# Shaping a nanobody against a Clostridium CBS domain protein

An arginine set in a helix, with its long arm and positively charged tip, stands out in the site examined here on a CBS domain protein from Clostridium. Around it, helices, loops and a strand present a mixture of charged, polar and hydrophobic side chains.

Target sequence: MKINDIMTKEVVKINSNESINKAAKMMKEHDIGAVPVYDNDKVIGIITDRDIVVRAIADEKNSQSTTIREVMTSNPVCLNSDEAVTEAARVMSERQIRRIIVKDNEEVKGIVSLGDLAVEKIPKEEIGETLKEISIPCSPSL

Starting nanobody: EVQLVESGGGVVQPGGSLRLSCVASRIILIGSDMAWYRQTPGNQRDWLATISSNGDTIYADSVKGRFTVSRDNAKNTVYLQMNSLRPEDTALYYCRDKEHGYWGQGTLVTVSS

All structures and binding outcomes here are predictions, with no measured affinities behind them. Residues are numbered sequentially along each chain, not by an antibody scheme. Each mutant is compared with its parent, the best design so far.

## The binder's CDR loops

The first mutant puts threonine in place of Ser52 and leucine in place of Ile58 in CDR2, with isoleucine in place of Glu99 in CDR3. The starting nanobody has no reliable position on the target, so none of its residues has known partners. Predicted affinity decreases, and the parent is kept. The mutant's placement is also uncertain, leaving no contacts to interpret.

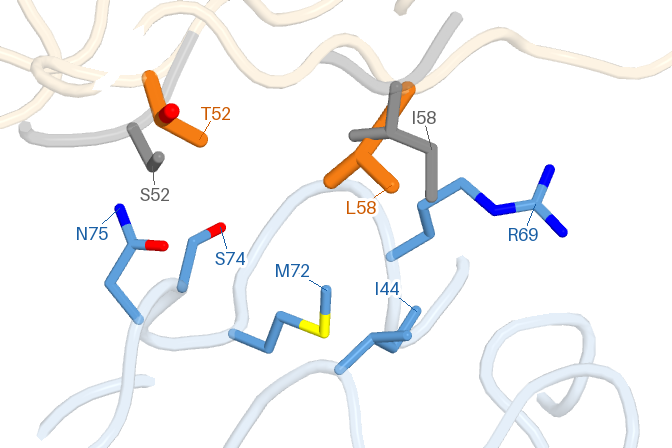
Leucine in place of Ile58 and threonine in place of Ser52, with old side chains gray, new ones orange, and target Ile44, Arg69, Met72, Ser74 and Asn75 blue. Throughout, dashed lines are the polar contacts of just the one model drawn; some don't hold up in repeat predictions, and the text doesn't count them.

Next come leucine in place of both Thr50 and Tyr59 in CDR2 and lysine in place of Arg96 in CDR3. The predicted effect is negative. The set removes hydroxyl groups and preserves charge, but without a dependable complex the cause stays open.

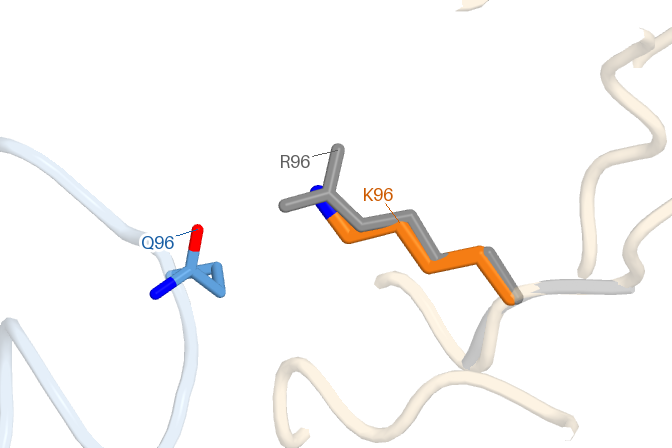
Lysine in place of Arg96, with target Gln96 and the parent overlaid on the mutant's pose.

Threonine in place of Asp33 trades a negative charge in CDR1 for a neutral, branched side chain. Predicted binding is weaker. Aspartate appears preferable here, although no trustworthy pose shows why.

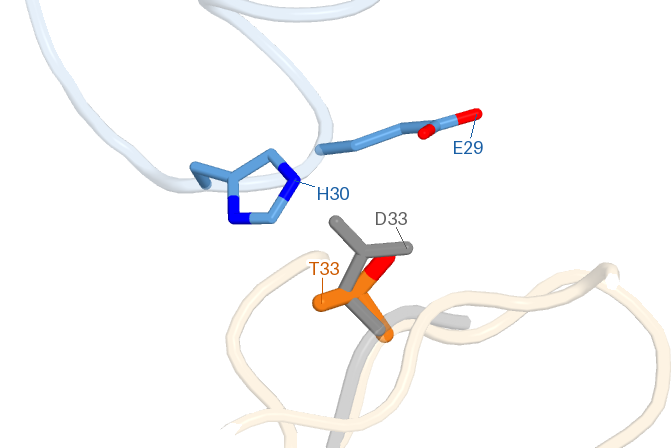
Threonine in place of Asp33, with target Glu29 and His30 and the parent overlaid on the mutant's pose.

Another mutant combines glycine in place of Asn54, histidine in place of Ile58 and leucine in place of Glu99. Predicted affinity falls. The binding mode remains unresolved, and the changes in CDR2 cannot be separated from the lost charge in CDR3.

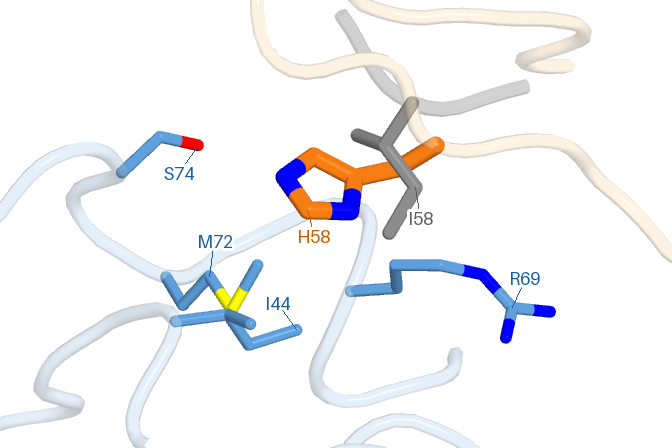
Histidine in place of Ile58, with target Ile44, Arg69, Met72 and Ser74.

Serine in place of Arg96 shortens a CDR3 side chain and removes its positive charge. The effect on predicted binding is negative. Arginine's reach or charge may be useful, but the placement is too uncertain to tell.

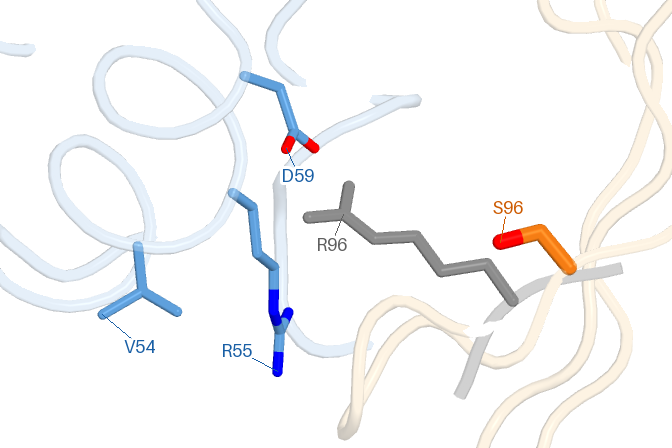
Serine in place of Arg96, with target Val54, Arg55 and Asp59.

Valine in place of Asp33, with tryptophan in place of both Ser52 and Asn54, adds hydrophobic surface to CDR1 and CDR2. This mutant is predicted to bind more weakly. It finds no convincing pose, which suggests that hydrophobic bulk alone is not enough.

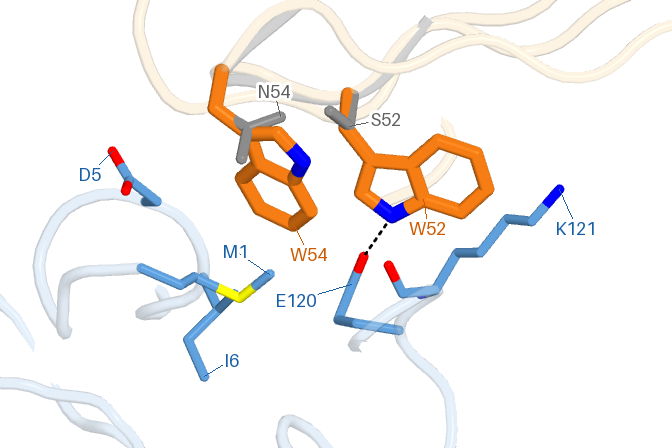
Tryptophan in place of Ser52 and Asn54, with target Met1, Asp5, Ile6, Glu120 and Lys121 and the parent overlaid on the mutant's pose.

Proline in place of Ser53 constrains the CDR2 backbone, while leucine in place of Lys98 and aspartate in place of Glu99 alter CDR3. Predicted affinity decreases, with no reliable contacts to explain it. The starting nanobody remains the parent.

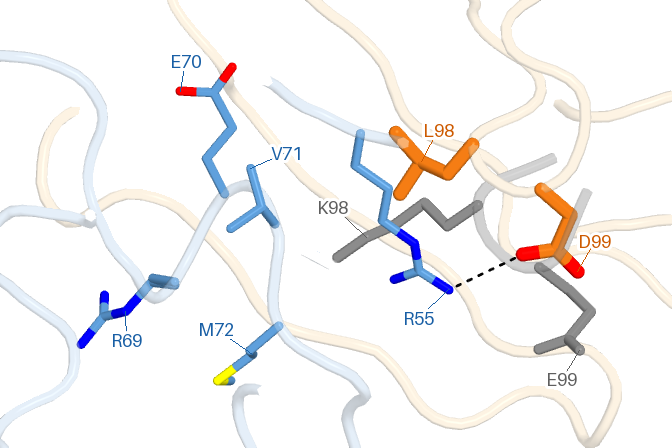
Leucine in place of Lys98 and aspartate in place of Glu99, with target Arg55, Arg69, Glu70, Val71 and Met72.

The next mutant has asparagine in place of Gly31 in CDR1 and phenylalanine in place of both Asn54 and Ile58 in CDR2. Predicted binding is stronger, and all three substitutions carry forward. A credible pose now appears: Phe54 rests against target Val77 and Arg95, and Phe58 against target Ile44, Met72 and Ser74. Asn31 has no consistent partner. The rings plausibly help by covering nonpolar surface, although none of the substitutions is tested alone.

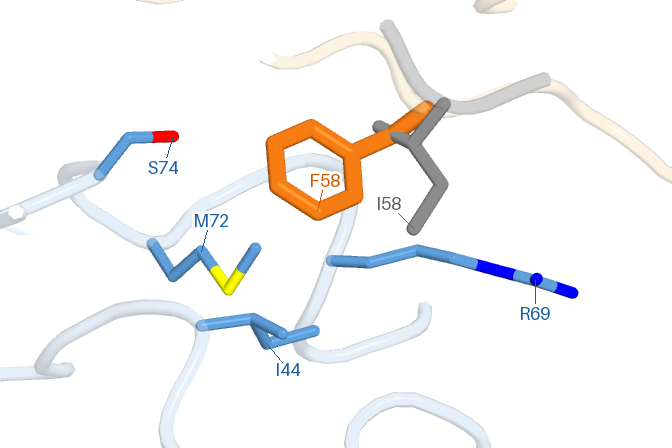
Phenylalanine in place of Ile58, with target Ile44, Arg69, Met72 and Ser74.

## CDR1 and CDR2 around target Ser74

The new parent receives aspartate in place of Ser32, glycine in place of Ser52 and phenylalanine in place of Tyr59. Ser32 has no stable contact, Ser52 grazes target Ser74, and Tyr59 just reaches target Arg69. The predicted effect is positive, so this mutant becomes the parent. Contacts at these positions are essentially unchanged and do not explain the gain. Glycine might let CDR2 settle differently, but that is conjecture.

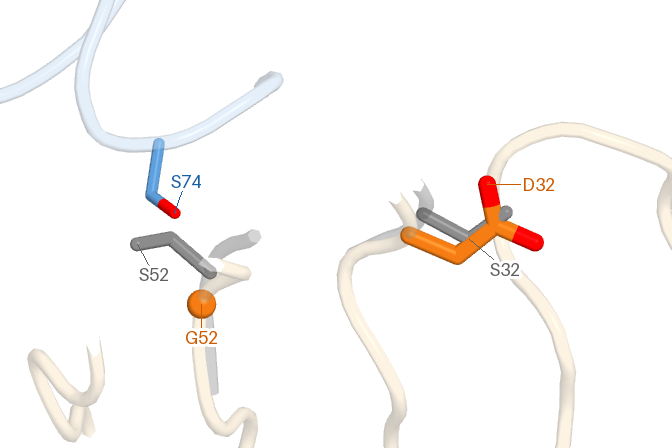
Glycine in place of Ser52 and aspartate in place of Ser32, with target Ser74.

Valine in place of Phe58 changes a side chain that now lies against target Ile44, Arg69, Met72 and Ser74. Predicted affinity decreases, and phenylalanine stays. Valine retains only the contact with Arg69. It is hydrophobic too, but probably too short to span the patch that the flat ring covers.

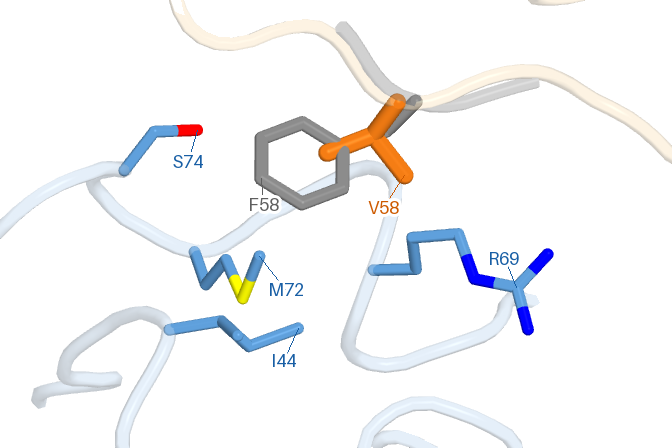
Valine in place of Phe58, with target Ile44, Arg69, Met72 and Ser74.

Histidine in place of Asp33, leucine in place of Ser53 and tyrosine in place of Phe54 are introduced together. In the parent, Asp33 sits against target Ser74 and hydrogen-bonds to its backbone and side chain. Ser53 brushes the same serine, and Phe54 leans on target Asn75. Predicted binding is far weaker, and the pose becomes unreliable. One plausible cause is that histidine cannot reproduce the hydrogen bonds of a compact carboxylate, though the other substitutions may contribute.

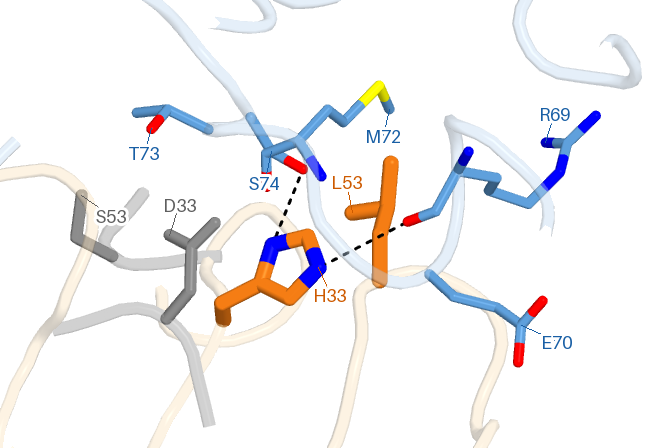
Histidine in place of Asp33 and leucine in place of Ser53, with target Arg69, Glu70, Met72, Thr73 and Ser74.

A mutant confined to CDR2 carries leucine in place of Gly52, phenylalanine in place of Ser53 and leucine in place of Phe59. The first two parent residues lightly touch target Ser74, and the third skims target Arg69. Predicted affinity drops sharply, and no dependable pose remains. A residue with little contact can still matter, since position 52 may lack room for leucine. The combined change leaves that idea unconfirmed.

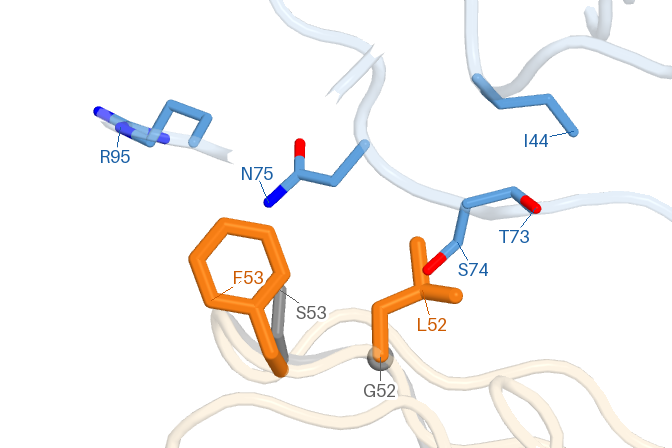
Phenylalanine in place of Ser53 and leucine in place of Gly52, overlaid on the parent's pose with target Ile44, Thr73, Ser74, Asn75 and Arg95.

Threonine in place of Asp33 now comes with tyrosine in place of Phe58 and glutamine in place of Phe59. These positions supply, respectively, the hydrogen bonds to target Ser74, the ring over target Ile44 and Met72, and a glancing contact with target Arg69. The predicted effect is strongly negative, and the binder can no longer be placed reliably. Threonine was already unfavorable alone in the starting design, and tyrosine's hydroxyl may be costly to bury, but their shares are unknown.

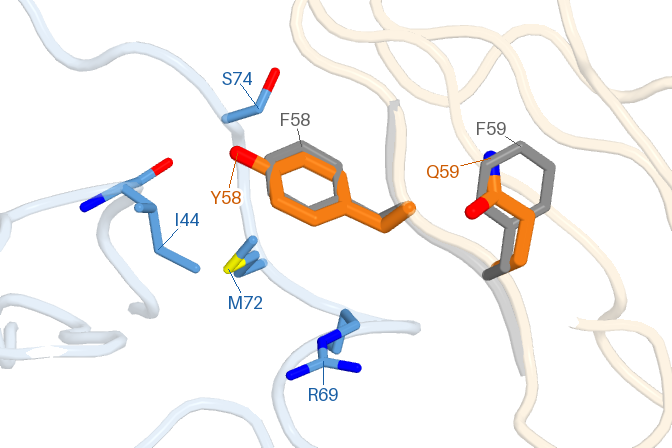
Tyrosine in place of Phe58 and glutamine in place of Phe59, overlaid on the parent's pose with target Ile44, Arg69, Met72 and Ser74.

## CDR3, target Arg55 and the interface rim

Phenylalanine in place of Lys98 exchanges a charged CDR3 side chain for a neutral ring. The lysine lies against target Arg55 despite their like charges, and its backbone hydrogen-bonds to that arginine. It also donates hydrogen bonds to the backbone of target Glu70 and Met72. Predicted affinity decreases greatly, leaving no credible pose. A phenyl ring cannot donate such bonds, and their loss probably outweighs any relief from repulsion.

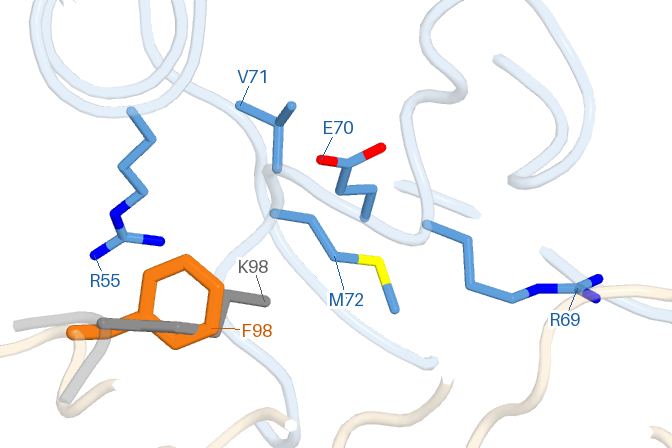
Phenylalanine in place of Lys98, overlaid on the parent's pose with target Arg55, Arg69, Glu70, Val71 and Met72.

Tyrosine in place of Asp33, aspartate in place of Gly52 and aspartate in place of Glu99 alter all three loops. Asp33 and Gly52 both meet target Ser74, while Glu99 forms a salt bridge with target Arg55. Much weaker binding is predicted, with an uncertain placement. Aspartate keeps the charge at position 99 but may fall short of the arginine. Lost hydrogen bonds or crowding near target Ser74 could equally be responsible.

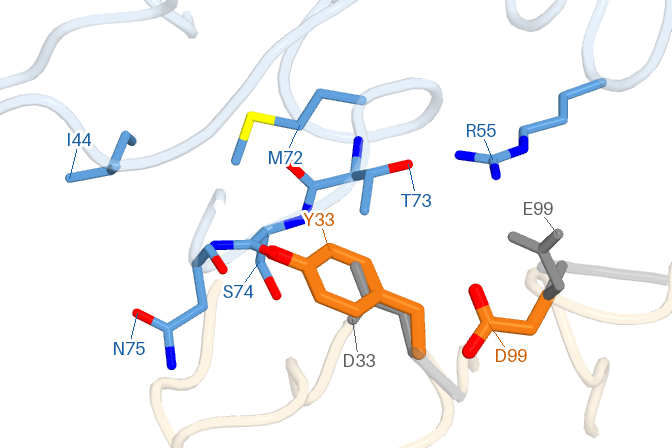
Tyrosine in place of Asp33 and aspartate in place of Glu99, overlaid on the parent's pose with target Ile44, Arg55, Met72, Thr73, Ser74 and Asn75.

Tyrosine in place of Ser53 enlarges a CDR2 residue that only grazes target Ser74. Predicted affinity is about the same, and the parent is retained. The tyrosine makes marginal contact with target Asn75, so the position seems to offer room but little to grip. This also makes bulk at position 53 a less likely cause of the earlier losses.

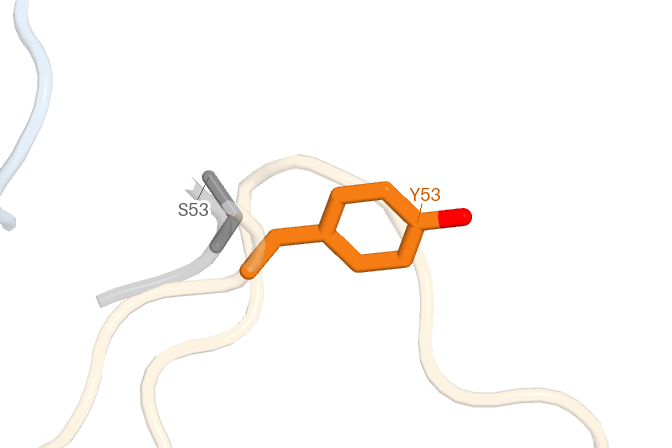
Tyrosine in place of Ser53, with no target residue near enough to be drawn.

Lysine in place of His100 puts a flexible, positively charged side chain in CDR3, where histidine makes faint contact with target Ser141. Predicted affinity increases, and the substitution joins the parent. Lys100 has no persistent target partner, and binder Arg96 loses a hydrogen bond to the backbone of target Arg55. The contacts therefore do not account for the improvement.

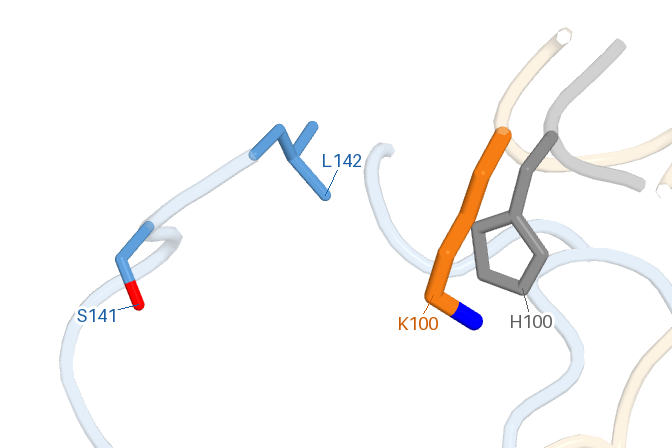
Lysine in place of His100, with target Ser141 and Leu142.

Glutamate in place of Lys98 reverses the charge beside target Arg55. The parent's lysine still rests on that arginine and hydrogen-bonds to the backbone of target Glu70 and Met72. The predicted effect is large and negative, no reliable pose survives, and lysine is kept. Glutamate could attract the arginine, but like phenylalanine it offers no side-chain donor to backbone carbonyls. Both results suggest that those hydrogen bonds matter more than the neighboring charge.

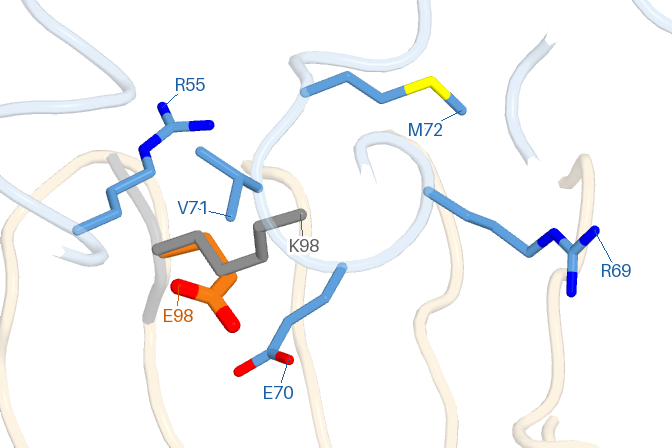
Glutamate in place of Lys98, overlaid on the parent's pose with target Arg55, Arg69, Glu70, Val71 and Met72.

## The whole interface

The best design overall carries Asn31, Asp32, Gly52, Phe54, Phe58, Phe59 and Lys100. Its predicted binding is far stronger than that of the starting nanobody, although confidence in the modelled interface is only moderate.

Final sequence: EVQLVESGGGVVQPGGSLRLSCVASRIILINDDMAWYRQTPGNQRDWLATIGSFGDTFFADSVKGRFTVSRDNAKNTVYLQMNSLRPEDTALYYCRDKEKGYWGQGTLVTVSS

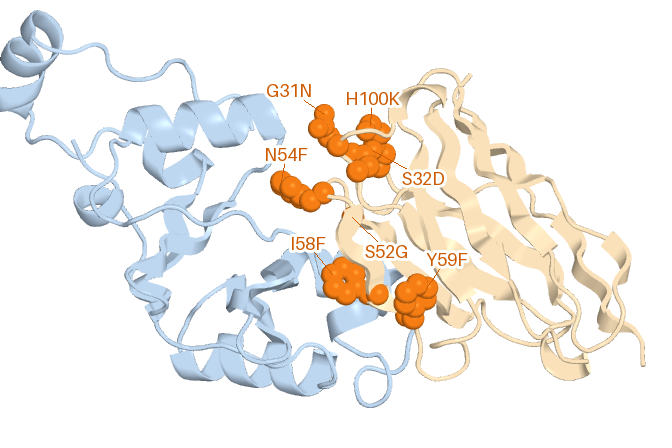
The final complex, with the target pale blue, the binder pale orange and side chains that differ from the start as orange spheres.

In this model, binder Asn31 lies against target Gln96, and the backbone of Phe59 hydrogen-bonds to target Arg69. The framework also takes part, though no mutant tests it. Tyr37 hydrogen-bonds to target Glu70, Trp47 covers target Arg69 and Glu70, and Asp61 forms a salt bridge with target Arg69. Binder Gln44 and Arg45 add hydrogen bonds to target Glu60 and Lys61, respectively.

The predictions favor aromatic packing from CDR2. The clearest case is phenylalanine at binder position 58, spread across target Ile44, Arg69, Met72 and Ser74. Phe54 ends up against target Pro76, Val77 and Arg95, but its contribution is never isolated.

They also favor precisely placed polar groups: aspartate at 33 for target Ser74, and lysine at 98 for the backbone of target Glu70 and Met72. Arg96 and Glu99 form salt bridges with target Asp59 and Arg55, respectively, and appear worth keeping, although Glu99 is only changed in combination. Glycine at 52 likewise has only combined evidence, while lysine is preferred to histidine at 100 for reasons the contacts do not reveal.

The predictions argue against a small side chain at 58, against replacing Asp33 and, more tentatively, against bulk at 52. Above all, they disfavor giving up the hydrogen bonds of Lys98, even for a charge that looks better matched to target Arg55.